Engineer: This site on proteasome assembly chaperone 4 is mostly strands, with oily side chains among polar ones. A binder has to cover the former without leaving the latter short of water or partners.

The target sequence is: MLSEATTPRFQVHTFSHLFLSQQIHFQLTILQDSVFIWIGSEGNEILGNLAIAMPSPLRNNSSTSSSSGTTVLSNDVDETSKQLGQRLATKFNKQFFVSINLPPSTDQMMLSFVEKKVLAIIKGFFS

The starting minibinder, 64 residues long, is: SLPIEEQFEQFFDEAEERYKNDPPALAYIRQFRSMVRQIFGSGKPISEEALRRLLDFVKQLFLN

Structure prediction before any mutation:
């Protein structure tokens, strides 16, 4: 957790986790009703993707919870940032900006690790 | 009113002036400024609603 001694209005939190040999960095900026999440691997610390997701108060589906999401920036067909944002917005009833910037060799095990870490981090702030 | 890209630039000019004597805050503002410039420099179509929400986010973060 970052110190609040110099800028108490800024809630910026940074985390790093190692998955196999890949160092993964997480940066969360937290406001009352919005969270900005940036995720990048060492050596791929760019903004190549960005999605926003909001809870969907007017749309109901009998089989699923609903949220809306849109891609703001994408270098390719990238559903990962949008999908994570939609799950988080539904679960926490908040707006999420999500930017996942991982290397092209990223597999499902790494994605599961990243999503698990993000969820654990956010639960620590809001549950 | 100004186009949305100019609204971001005007906002970041004001934010950097407000925090010019606070290096950690200034560095963080510049991270967001760099991200926004990458979005507009990408040349891809951009949802105006999503950009408006991002502008509101940075205004709430840095001007409160």
């Amino acid at each position: 957790m970052l110190s609040e001694a110099t800028t108490p209005r800024f809630q910026v939190h940074t985390f790093s986790h190692l998955f196999l040999s890949q160092q993964i960095h997480f940066q969360l900026t937290i406001l009352q009703d919005s969270v900005f999440i940036w995720i990048g691997s060492e050596g791929n610390e760019i903004l190549g993707n960005l999605a926003i997701a909001m809870p969907s108060p007017l749309r109901n589906n009998s089989s699923t919870s609903s949220s809306s999401g849109t891609t703001v920036l994408s270098n390719d067909v990238d559903e990962t940032s949008k999908q994570l944002g939609q799950r988080l917005a539904t679960k926490f009833n908040k707006q999420f900006f999500v930017s996942i910037n991982l290397p092209p060799s990223t597999d499902q095990m790494m994605l599961s690790f990243v999503e698990k870490k993000v969820l654990a981090i956010i639960k620590g702030f809001f549950s | 009113s100004l186009p949305i890209e100019e609204q971001f630039e005007q906002f970041f000019d004001e934010a950097e002036e407000r925090y010019k004597n606070d290096p950690p805050a200034l560095a963080y503002i510049r991270q967001f400024r760099s991200m926004v410039r990458q979005i507009f420099g990408s040349g891809k179509p951009i949802s105006e609603e999503a950009l408006r929400r991002l502008l509101d986010f940075v205004k709430q973060l840095f001007l409160n």

Analyst: Every structure and outcome here comes from computation, not measurement.

Engineer: Suppose the binder has phenylalanine in place of both Ser42 and Leu54. What happens to binding?

Analyst: It probably weakens, so the start remains the working design. On helix 2, Phe42 reaches target Gly48, Leu73 and Asn75, where serine only grazes Leu73. On helix 3, Phe54 adds target Leu50 to Phe36 and Phe97. The extra contact doesn't explain the loss, and neither replacement can be blamed alone.

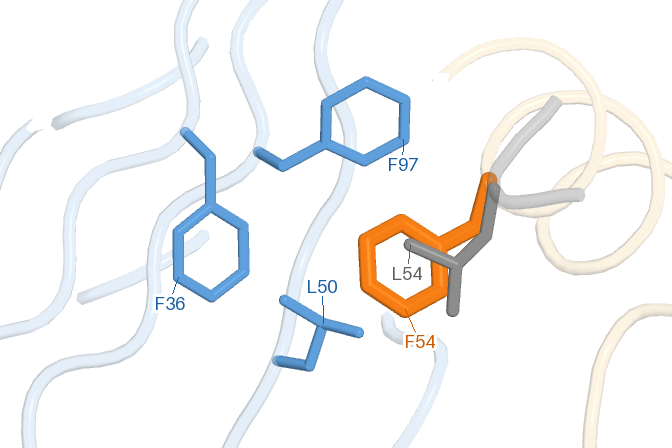
Phenylalanine (orange) in place of Leu54 (gray), with target Phe36, Leu50 and Phe97 (blue). Here and below, any dashes link polar atoms that lie close in one sampled model; only those that persist from model to model count as bonds in the text.

Engineer: Does the variant with glutamate in place of Pro24 outperform the working design?

Analyst: Yes, it is predicted to bind better, and Glu24 carries forward. Neither residue steadily touches the target, but binder Arg18 no longer sits near the like-charged target Arg9, while binder Tyr28 loses its hydrogen bond to target Thr29. Reduced repulsion or a steadier helix 2 may account for the gain.

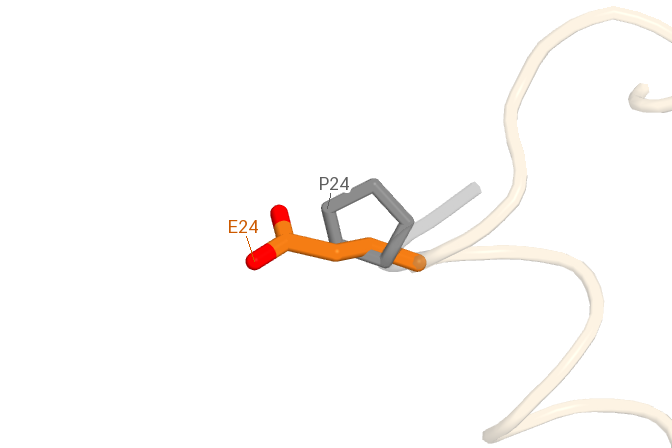
Glutamate in place of Pro24, with no target residue near enough to draw.

Engineer: How does asparagine in place of Phe32 change affinity?

Analyst: It probably lowers it, so phenylalanine stays. This helix 2 ring rests against target Phe36, whereas asparagine finds no lasting partner, and binder Ile39 loses target Leu73. A short polar side chain seems unable to cover the aromatic surface.

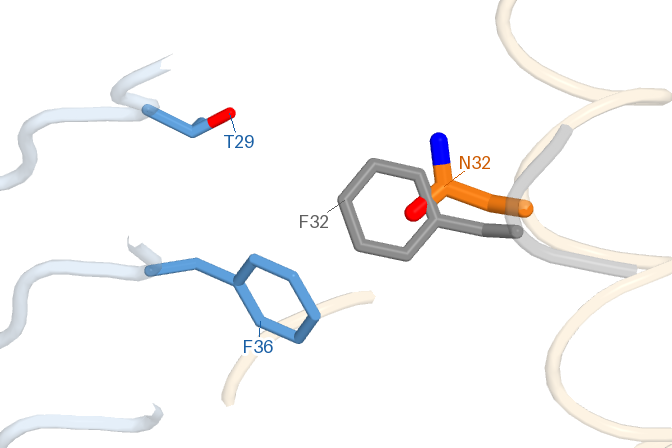
Asparagine in place of Phe32, with target Thr29 and Phe36.

Engineer: What does phenylalanine in place of Tyr28 do to the strength of the complex?

Analyst: Nothing notable is predicted, and tyrosine stays. Both rings reach from helix 2 to target Phe10 and Val12, with phenylalanine also touching Thr29. The hydroxyl appears dispensable in this design.

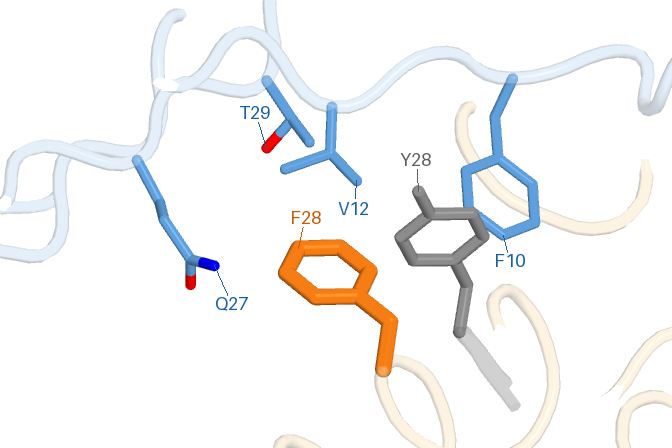
Phenylalanine in place of Tyr28, with target Phe10, Val12, Gln27 and Thr29.

Engineer: Suppose methionine goes in place of Ala25 and valine in place of Phe62. What happens to binding?

Analyst: It would likely weaken greatly, and neither is kept. Both original residues touch Phe10 in a target loop. Methionine preserves that contact, but valine, on helix 3, loses it. The missing ring is a plausible cause, though methionine's bulk could also matter.

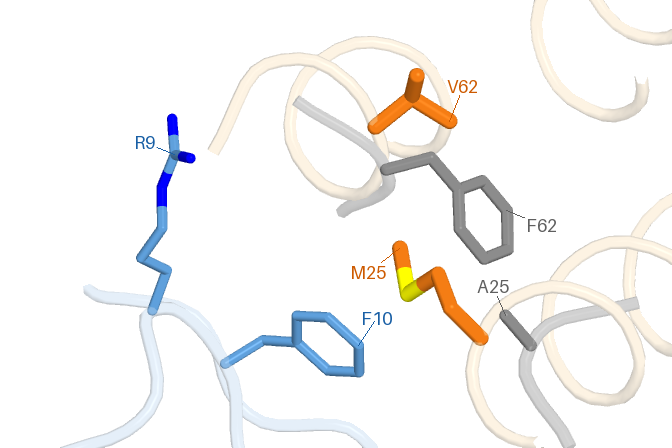
Methionine in place of Ala25 and valine in place of Phe62, with target Arg9 and Phe10.

Engineer: Does lysine in place of Leu61 outperform the working design?

Analyst: No, they are predicted to bind alike, so leucine stays. From helix 3 it contacts target Phe10, Thr29 and Leu31. Lysine gives up Leu31 but keeps the others and hydrogen-bonds to Thr29. Its long hydrocarbon stem may stand in for leucine.

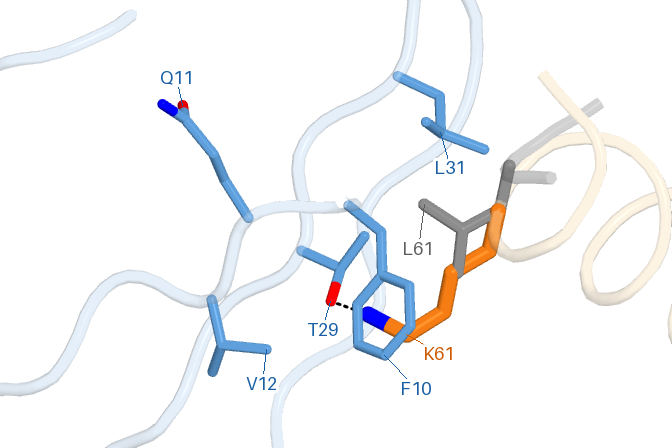
Lysine in place of Leu61, with target Phe10, Thr29 and Leu31.

Engineer: How does leucine in place of Phe32 change affinity?

Analyst: It probably raises it, and Leu32 joins Glu24 in the working design. Leucine still covers target Phe36. Elsewhere, binder Asp22 now touches target Arg9, Glu24 forms a salt bridge with that arginine, and binder Tyr28 regains its hydrogen bond to target Thr29. Removing the rigid ring may let helix 2 settle better.

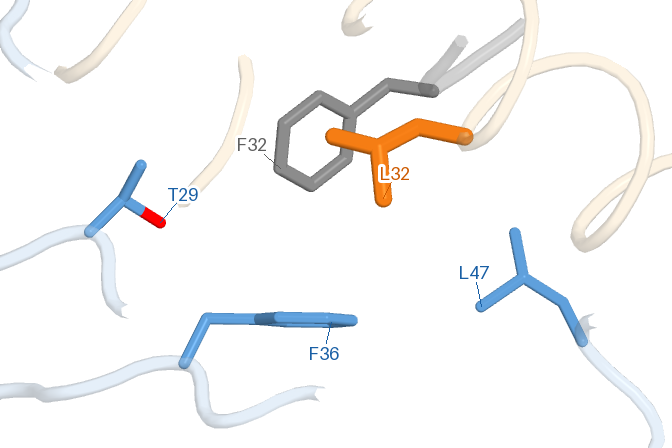
Leucine in place of Phe32, with target Thr29, Phe36 and Leu47.

Engineer: What do leucine in place of Ser47 and valine in place of Gln60 do to the complex?

Analyst: They are expected to weaken it sharply, so both are dropped. The loop serine brushes target Thr70, while leucine has no steady partner. Valine keeps glutamine's contact with target Leu31, but binder Glu24 loses its salt bridge. Valine's low helix preference might unsettle helix 3, though its effect isn't isolated.

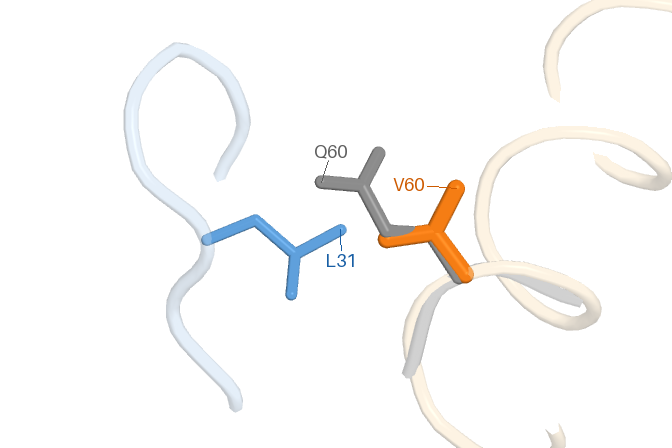
Valine in place of Gln60, with target Leu31.

Engineer: Suppose arginine goes in place of Leu51. How does binding respond?

Analyst: It would probably be far weaker, so leucine stays. Leu51 only skims target Val72, and arginine makes no stable contact. That hardly explains so large a loss; perhaps leucine supports the binder's own fold.

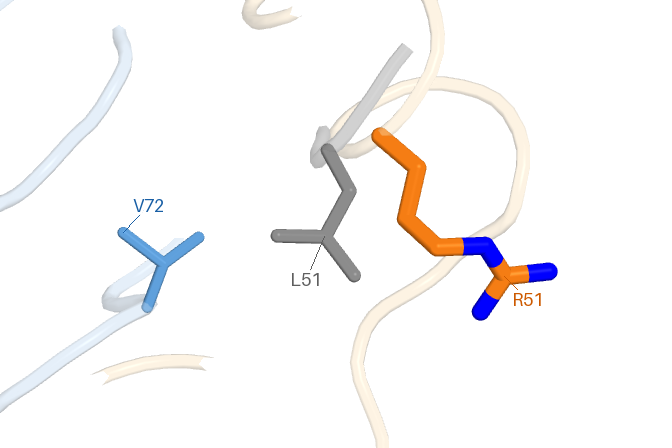
Arginine in place of Leu51, with target Val72.

Engineer: Does the variant with alanine in place of Phe57 bind better than the working design?

Analyst: No, its predicted binding is far worse, and it is set aside. The helix 3 ring lies against target Thr29, Leu31, Ser34, Val35, Phe36 and Phe97. With alanine the binder shifts, and that residue meets target Ile52 and Phe97, with a backbone hydrogen bond to Gln95. A methyl group apparently cannot fill the ring's space.

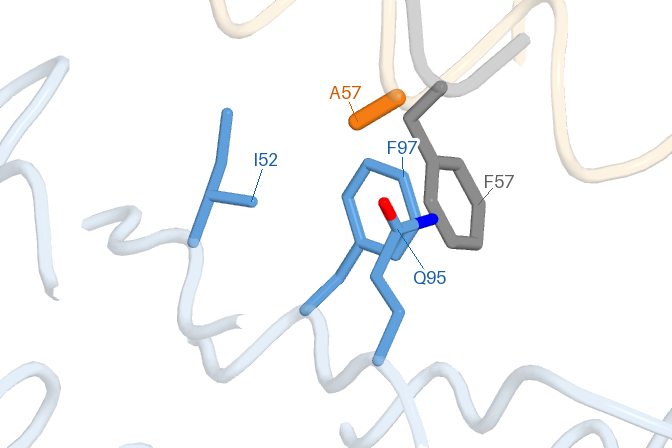
Alanine in place of Phe57, with the old binder laid onto the new pose beside target Ile52, Gln95 and Phe97.

Engineer: How does leucine in place of Gln31 change affinity?

Analyst: It probably lowers it a great deal, so glutamine stays. On helix 2, glutamine lightly touches target Gln27 and Leu47. Leucine sits more firmly against Leu47, but binder Asp22 and Glu24 lose contacts with target Arg9, and binder Ile29 leaves target Phe10. The local gain may come at the expense of that loop.

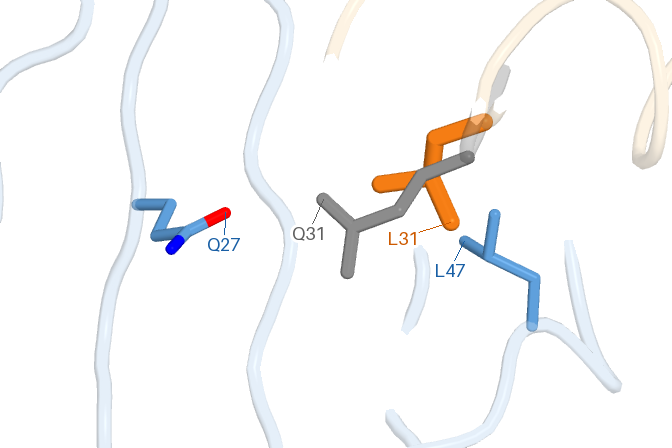
Leucine in place of Gln31, with target Gln27 and Leu47.

Engineer: What do arginine in place of Leu26 and glutamate in place of Gln60 do to the complex?

Analyst: They likely weaken it, and neither carries forward. Position 26 has no steady target contact either way, and Glu60 still meets target Leu31. Binder Asp22 and Glu24 again lose contacts with target Arg9, suggesting an indirect effect of either replacement or both.

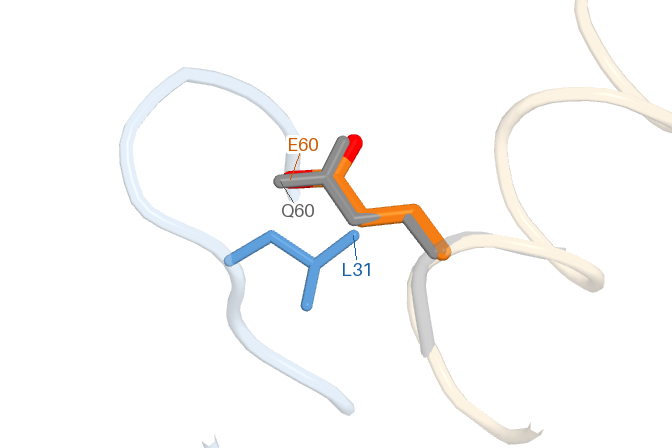
Glutamate in place of Gln60, with target Leu31.

Engineer: Suppose the binder carries serine in place of Ile39. What happens?

Analyst: Binding would probably fall steeply, so isoleucine stays. From helix 2 it covers target Val72 and Leu73. Serine instead touches target Leu47 and hydrogen-bonds to its backbone as the binder moves. That polar bond seems a poor trade for hydrophobic packing on the strand.

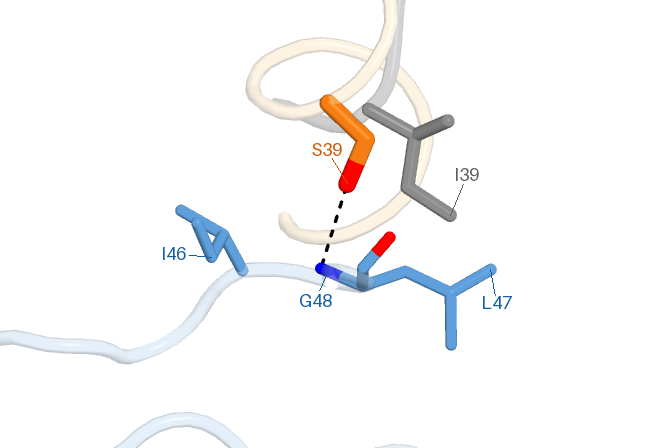
Serine in place of Ile39, with the old binder laid onto the new pose beside target Ile46, Leu47 and Gly48.

Engineer: Does valine in place of Leu54 outperform the working design?

Analyst: No, it is predicted to underperform, and leucine remains. Both touch target Phe97, but with valine, binder Phe57 loses target Thr29 and Val35. Leucine's shape may help seat the neighbouring ring.

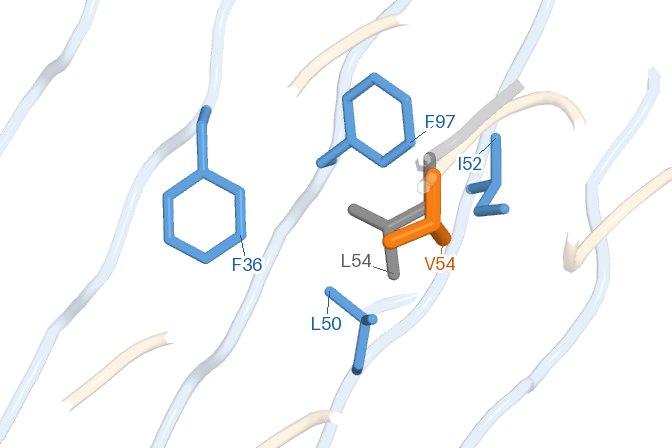
Valine in place of Leu54, with target Phe36, Leu50, Ile52 and Phe97.

Engineer: How does aspartate in place of Phe57 change affinity?

Analyst: It probably lowers it drastically, so the ring stays. The variant cannot be placed reliably on the target, leaving its contacts unknown. Aspartate lacks the ring's bulk, and burying its charge beside target Phe36 and Phe97 would presumably be costly.

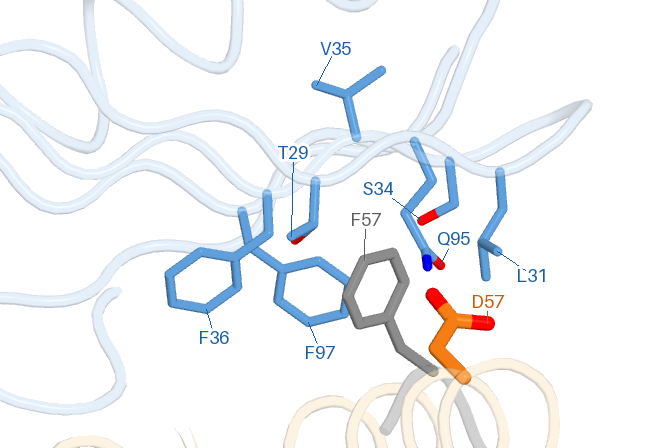
Aspartate in place of Phe57, laid onto the earlier design's pose beside target Thr29, Leu31, Phe36 and Phe97.

Engineer: What do valine in place of Ile29 and arginine in place of Leu32 do to the complex?

Analyst: They are predicted to strengthen it, and both are kept. Valine retains the contact with target Phe10, and arginine the one with target Phe36, so the contacts don't explain the gain. Arginine's stem and flat charged end can both lie against an aromatic ring, which may help, but neither replacement can take sole credit.

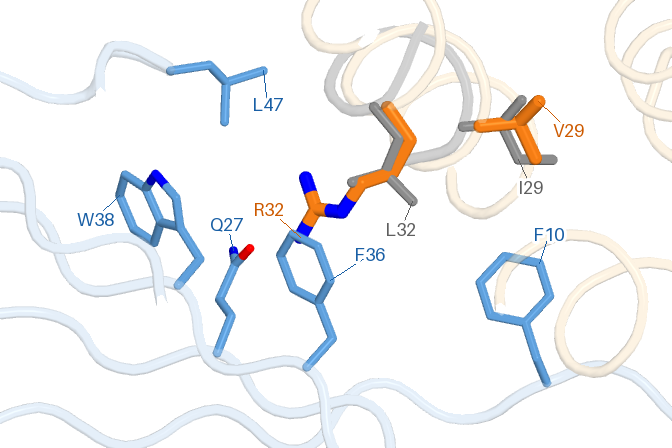
Arginine in place of Leu32 and valine in place of Ile29, with target Phe10, Gln27, Phe36, Trp38 and Leu47.

Engineer: Which design ranks highest overall?

Analyst: The one carrying Glu24, Val29 and Arg32, with a confidently modelled interface and far better predicted binding than the start.

Its sequence is: SLPIEEQFEQFFDEAEERYKNDPEALAYVRQRRSMVRQIFGSGKPISEEALRRLLDFVKQLFLN

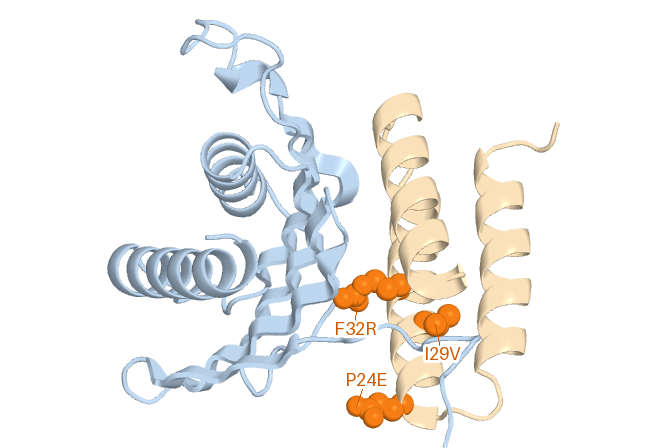
The final complex, with the target pale blue, the binder pale orange and side chains that differ from the start as orange spheres.

Engineer: What does this target want from a binder?

Analyst: The predictions favor hydrophobic cover for its strands: a large ring at binder position 57 against target Phe36 and Phe97, leucine beside it at 54, and a nonpolar side chain at 39 over target Val72 and Leu73. Position 32 seems to need enough reach to cover target Phe36, as leucine has, or arginine alongside Val29.

At the target's loop, the favored design surrounds Phe10 with binder Tyr19, Ala25, Tyr28, Val29, Leu61 and Phe62, and pairs target Arg9 with acidic residues at 22 and 24. Phenylalanine at 28 and lysine at 61 appear tolerated.

The predictions argue against small or short polar residues at 57, 39 and 32, arginine at 51, and leucine at 31. Added local packing is no guarantee of better predicted binding, particularly when contacts with that loop are lost.